The surface this binder covered was a largely helical face of a bacterial acyl carrier protein, where a strip of hydrophobic side chains ran between acidic ones.

The target's sequence was: MVLEKIKKIVVEQLGVEEEEVSMESSFIDDLGADSLDIVELIMALEEEFDIEIPDDEAEKISTVNDVVEYVKNNS

We started from this 80-residue minibinder: SEVEEEIERELEREKRRIQRELRPVWDRMREALRRKYKEAGLYDEEIEKEIFKELAGKYKELFYARMEEAREEVYRRHGQ

Modelled complex:
Amino acid sequence: MVLEKIKKIVVEQLGVEEEEVSMESSFIDDLGADSLDIVELIMALEEEFDIEIPDDEAEKISTVNDVVEYVKNNS
Amino acid sequence: SEVEEEIERELEREKRRIQRELRPVWDRMREALRRKYKEAGLYDEEIEKEIFKELAGKYKELFYARMEEAREEVYRRHGQ
Repeated sequence: MVLEKIKKIVVEQLGVEEEEVSMESSFIDDLGADSLDIVELIMALEEEFDIEIPDDEAEKISTVNDVVEYVKNNS
Repeated sequence: SEVEEEIERELEREKRRIQRELRPVWDRMREALRRKYKEAGLYDEEIEKEIFKELAGKYKELFYARMEEAREEVYRRHGQ
């Protein structure tokens, strides 16, 4: 249940309601994240999924779907 | 075990404390870089990308250094 784990991390890291989080949600534009929030979100994802997200890949992450696709392709 | 669970809870508290303490450090570094790049003529979107590239790694380094110190102290208190 990769999506459910990702949603829980997003809810915890950004302090949003689960109902606000959809695949199309933009972390910055829709969920109120700033740049440090993104760094900390990436760190939480790396820890949860035991993966490494290089900075150049992290730059490409803007939506929940981007995270889901990265985790599926790299775990 | 109860000791391992207590250690985990202490480490989680230390993590949140370190994040709170480092946020103003991040904010200061970001603002300094933002001014620098704005004076250099970069546009706002480009500035944010450059800040991320420059600061993400520095933040992680600061965080993990602080976290390692906290981890050592937590384990010391539990005789580990």

All the structures and outcomes you will meet here were predicted by computer, and none was tested at the bench.

At the start, the binder's first helix laid Trp26 against the target's Ser35, Leu36 and Val39, while its Arg23 formed salt bridges with target Asp34 and Asp37. From the second helix, Phe52 and Tyr59 met target Val39, and Tyr59, Lys60, Phe63 and Tyr64 gathered around target Met43. Each mutant was compared with the best design so far, which I'll call the baseline. Swaps always refer to the binder.

We begin with R30L and A56L, which together were predicted to bind better. On the second helix, Ala56 had hardly reached the target's Val39 and Asp55, whereas leucine rested against both. Position 30 only grazed target Ser35 either way, so filling space at 56 seemed the likelier benefit, though binder Lys60 lost its salt bridge to Asp55. Both swaps entered the baseline.

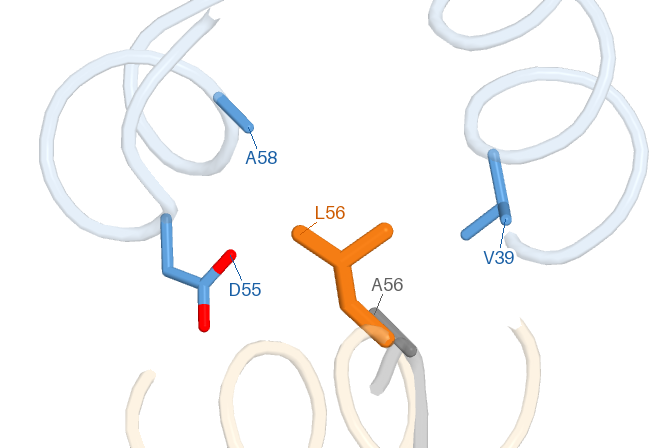
A56L beside target Val39, Asp55 and Ala58, with the old side chain gray, the new one orange and the target's residues blue. Dashes in these pictures mark polar contacts in a single prediction; the text goes by what most predictions agree on, which may be fewer bonds.

With K15M, F52W and K53Y, predicted binding became far worse. Tryptophan at 52 still met the target's Val39 and Ala58 and hydrogen-bonded to the backbone of Ser35. Tyrosine at 53 traded a salt bridge with target Asp56 for a hydrogen bond to Glu59, and Met15 made no lasting contact. These contacts did not readily explain so large a drop.

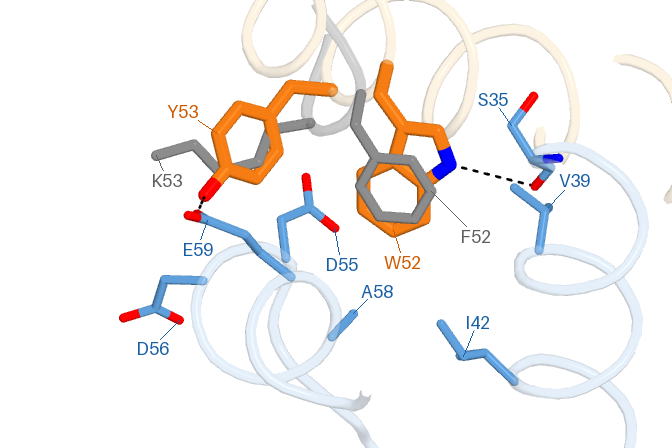
F52W and K53Y among target Ser35, Val39, Asp56, Ala58 and Glu59.

The mutant carrying F52Y and L56F was predicted to bind worse. Phe56 reached the target's Val39, Ile42 and Met43, but Tyr52 kept only Ser35, letting go of Val39, Ala58 and Glu59. Perhaps the added hydroxyl suited that greasy spot poorly, or the neighboring rings crowded each other.

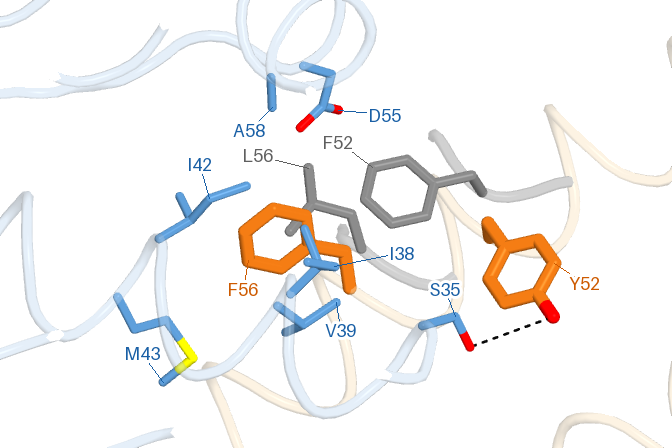
L56F and F52Y near target Ser35, Val39, Ile42 and Met43.

W26Y with K53R left predicted binding about the same. Like tryptophan, Tyr26 covered the target's Ser35, Leu36 and Val39 and hydrogen-bonded to Ser35. Arg53 formed its salt bridge with target Glu59 instead of Asp56. Both swaps largely preserved the chemistry, and neither was kept.

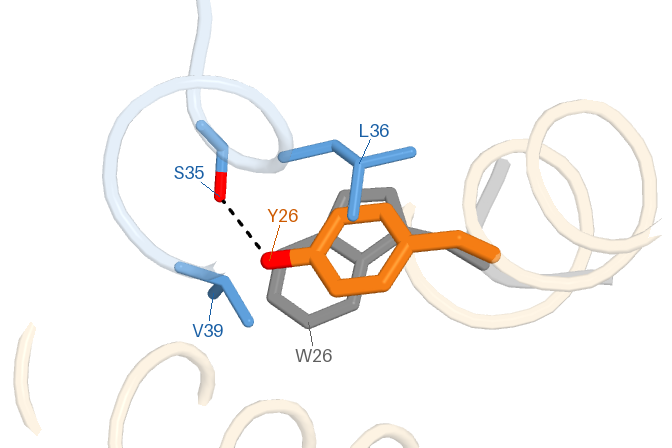
W26Y against target Ser35, Leu36 and Val39.

Q19Y and L30Y, both on the first helix, gave a mutant predicted to bind far worse. Tyr19 kept glutamine's contact with target Glu40 and added Met43, while Tyr30 merely brushed Ser35, as leucine had. The contacts left this loss unexplained.

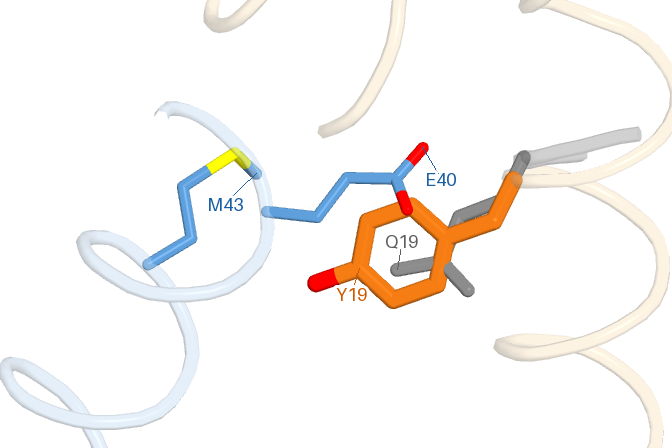
Q19Y beside target Glu40 and Met43.

For W26F, L30Y and F52L, the prediction was also far worse binding. Phe26 had no group to hydrogen-bond with target Ser35 and held only Leu36. Leu52 retained only Ser35, and Tyr30 had no stable partner. Positions 26 and 52 had both left target Val39, which plausibly loosened the hydrophobic center.

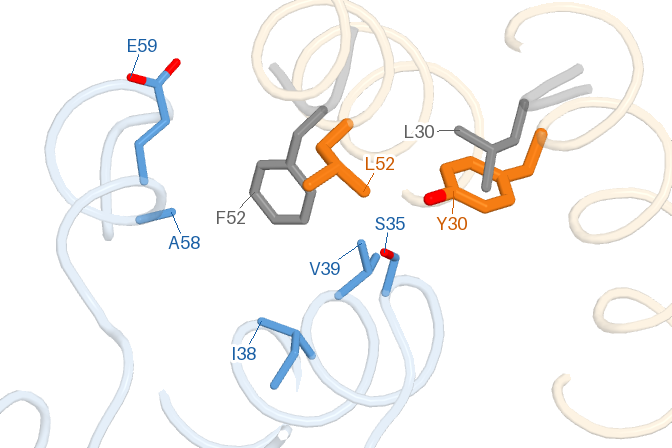
F52L and L30Y with target Ser35, Val39, Ala58 and Glu59.

Next came F52K and K53N, predicted to bind far worse. A lysine might look attractive against an acidic protein, but at 52 it made no salt bridge and gave up the ring's contacts with the target's Val39, Ala58 and Glu59. Asn53 touched only target Asp55, losing the bridge to Asp56.

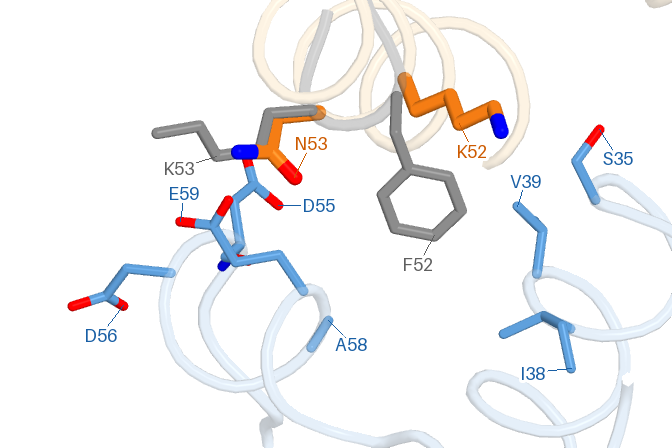
F52K and K53N near target Ser35, Val39, Asp55 and Asp56.

The pair K53G and F63A was predicted to bind worse. Glycine scarcely reached the target's Asp55 and Glu59, and alanine withdrew most of the cover Phe63 had given target Met43. Lost packing could account for that, as could glycine's tendency to destabilize a helix.

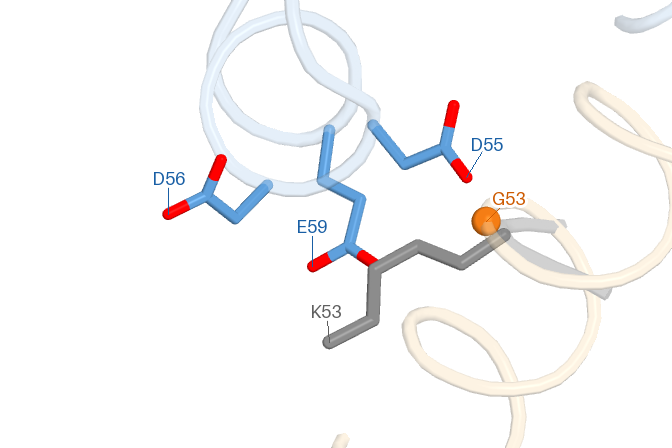
K53G opposite target Asp55, Asp56 and Glu59.

Combining L30Q, K53M and Y64N made little difference to predicted binding. Met53 lay along the target's Asp55, Asp56 and Glu59 without lysine's salt bridge, suggesting that the charge was dispensable. Gln30 hydrogen-bonded to target Ser35 as binder Trp26 stopped doing so, and Asn64 left target Met43. The baseline stayed.

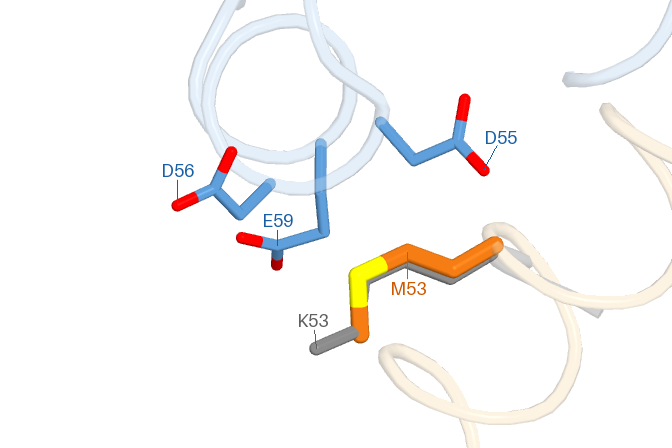
K53M alongside target Asp55, Asp56 and Glu59.

R23V, F52I and Y64F produced far worse predicted binding. Val23 could not replace arginine's salt bridges to the target's Asp34 and Asp37, and Ile52 touched only Ser35. Phe64 stayed on target Met43, so I would suspect the other two swaps, without being able to separate them.

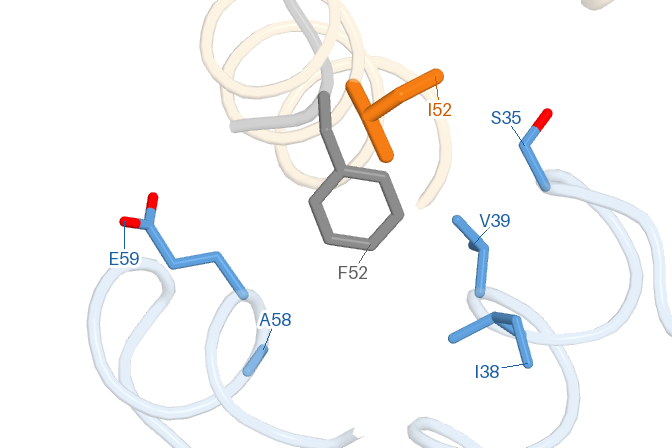
F52I with target Ser35, Val39, Ala58 and Glu59.

Then K15Y, F52R and K53R were predicted to bind far worse. Tyr15 only skimmed the target's Met43, Ala44 and Glu47, and Arg53 paired with Glu59, as it had in an earlier, neutral mutant. That pointed toward Arg52, which lost target Val39 and Ala58 and found no acidic partner.

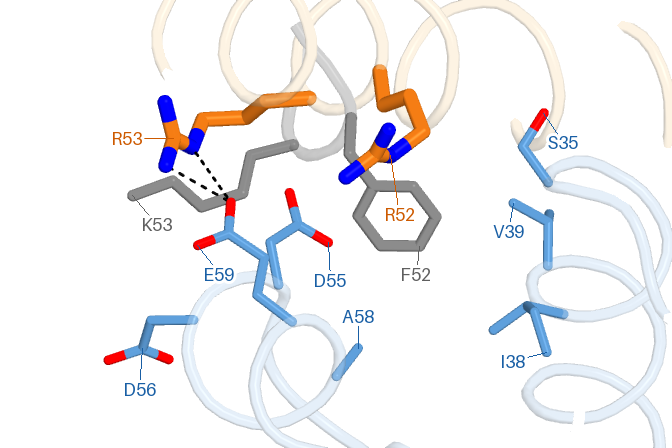
F52R and K53R near target Ser35, Val39, Ala58 and Glu59.

The combination of W26Y, L33K and K53V was predicted to bind better. Tyr26 preserved tryptophan's contacts, position 33 had no steady partner before or after, and Val53 touched only target Asp55. Meanwhile, binder Phe52 shifted from target Ser35 onto Ile38 and Ile42, a more hydrophobic seat. That shift had also appeared with W26Y and K53R without a gain, so it could not be the whole story. All three swaps joined the baseline.

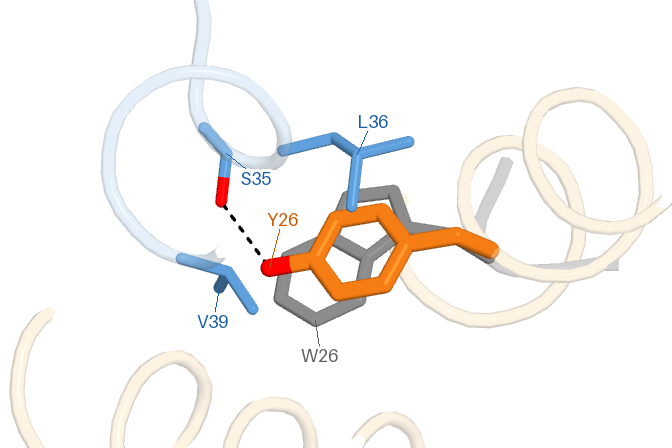
W26Y beside target Ser35, Leu36 and Val39.

On this new baseline, Y26V with F52Y was predicted to bind far worse. Valine kept only target Leu36, losing Val39 and the hydrogen bond to Ser35. Tyr52 held target Val39 but left Ile38, Ile42 and Ala58 for Ser35, again suggesting that a hydroxyl was unwelcome there.

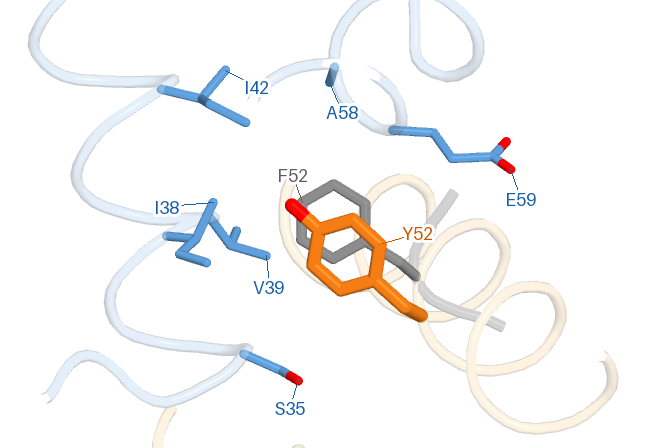
F52Y among target Ser35, Ile38, Val39, Ile42 and Ala58.

Predicted binding was worse with K15I and R23D. Asp23 still leaned on target Leu36, but it put a negative charge where arginine had paired with Asp34 and Asp37. Position 15 lost only a glancing touch on target Glu47, making the charge reversal the likelier cause.

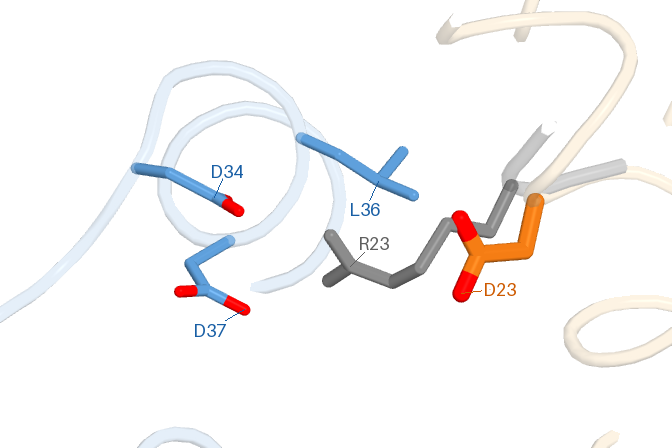
R23D facing target Asp34, Leu36 and Asp37.

E46D and Y59F were predicted to bind about as well as the baseline and were not kept. Binder position 46 had no steady contact in either form. Phe59 lost the hydrogen bond to target Glu40 yet still covered Leu36, Val39, Glu40 and Met43, so the ring seemed to matter more than its hydroxyl.

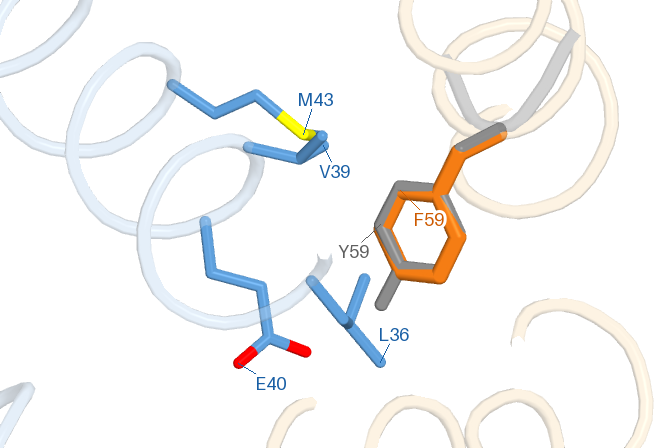
Y59F over target Leu36, Val39, Glu40 and Met43.

For R23G with L56P, the model predicted far worse binding. Glycine removed the salt bridges to the target's Asp34 and Asp37. Pro56 still touched target Val39, but binder Phe52 came away from Ile38, Val39 and Ile42, possibly because proline distorted their shared helix.

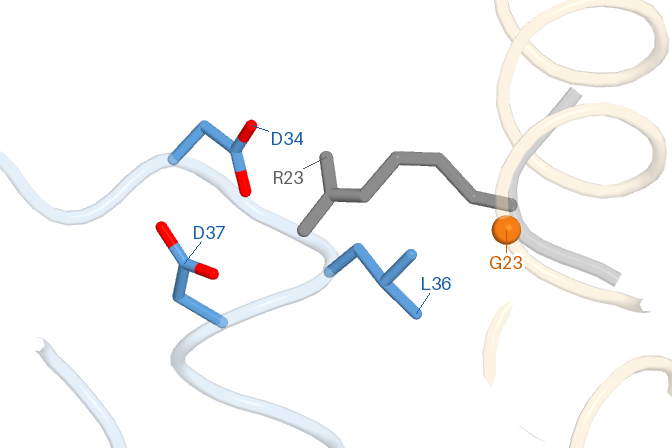
R23G near target Asp34, Leu36 and Asp37.

The mutant with R23K, Y26M and Y64I was predicted to bind far worse. Although still positive, Lys23 did not reproduce arginine's salt bridges, perhaps lacking the reach of its broad guanidinium group. Met26 held only target Leu36, and Ile64 lost both target Met43 and tyrosine's hydrogen bond to Glu47.

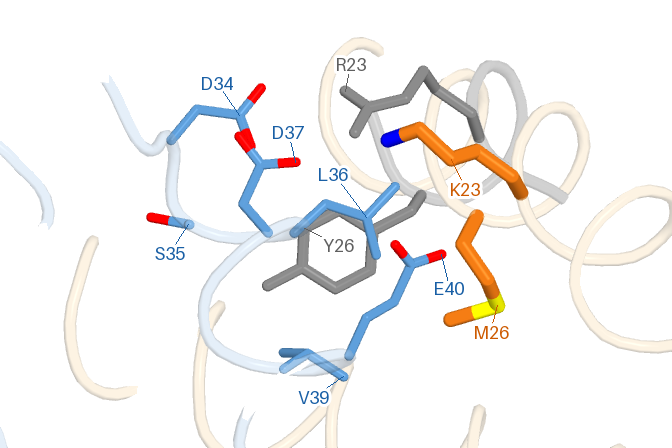
R23K and Y26M with target Asp34, Ser35, Leu36, Asp37 and Val39.

V53G, K60P and Y64R led to far worse predicted binding. Gly53 left target Asp55. Pro60 lost lysine's salt bridge to target Glu46, and Arg64 took it over while abandoning Met43 and Glu47. Across the interface, binder Tyr26 slipped off target Ser35 and Leu36, suggesting that glycine and proline in the second helix had disturbed the whole fit.

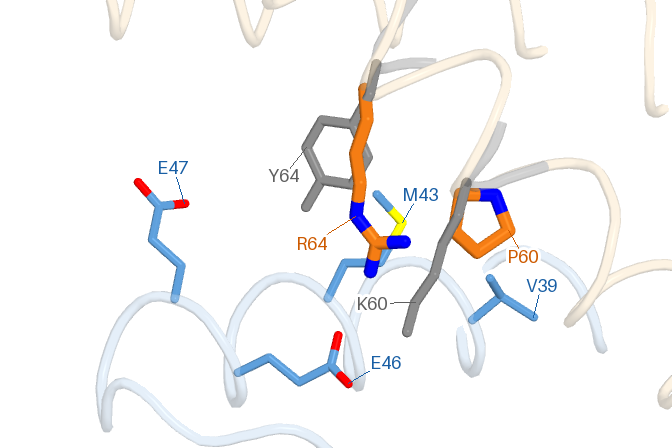
K60P and Y64R near target Val39, Met43, Glu46 and Glu47.

L30Q with L56F was predicted to bind worse. Gln30 gained a hydrogen bond to target Ser35, and Phe56 spread from Val39 onto Ile42, Asp55 and Ala58. However, binder Phe52 lost target Ile42, and binder Tyr26 lost packing against Ser35 and Val39. The larger ring may have gained ground at its neighbors' expense.

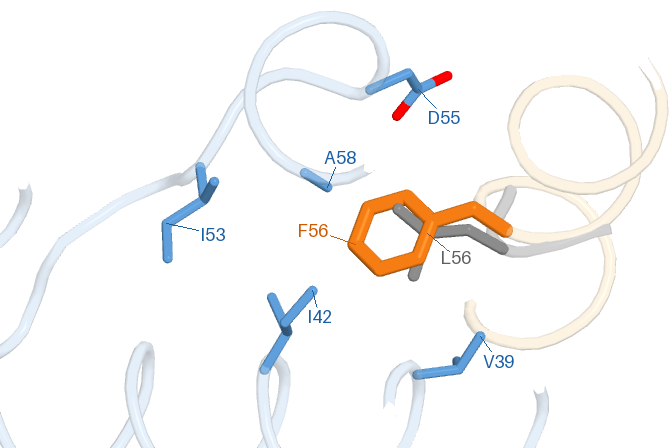
L56F among target Val39, Ile42, Asp55 and Ala58.

The best design overall therefore carried W26Y, R30L, L33K, K53V and A56L. It was predicted to bind far better than the starting design, with a confidently modelled interface.

Its sequence was: SEVEEEIERELEREKRRIQRELRPVYDRMLEAKRRKYKEAGLYDEEIEKEIFVELLGKYKELFYARMEEAREEVYRRHGQ

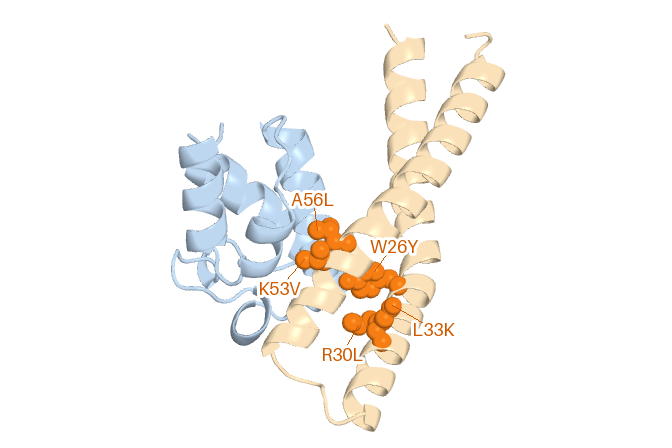
The final complex, with the target pale blue, the binder pale orange and side chains that differ from the start as orange spheres.

So what did this target want? Since swaps always came in groups, these lessons are inferences. The predictions favored a hydrophobic core with phenylalanine at binder position 52, seated on the target's Ile38, Val39, Ile42 and Ala58, and leucine next to it at 56. They favored tyrosine or tryptophan at 26, able to cover target Leu36 and Val39 while hydrogen-bonding to Ser35, and arginine at 23 facing Asp34 and Asp37. Around target Met43, either tyrosine or phenylalanine served at 59, supported by binder Phe63. Binder positions 53 and 64 were more forgiving, and 53 needed no positive charge.

The predictions argued against replacing the binder's Phe52 or Arg23, even with close relatives, against phenylalanine at 56 or tyrosine at 30, and against glycine or proline in the contacting helices. Above all, they favored close-fitting side chains on the hydrophobic strip, with positive charge where it could reach an acidic partner.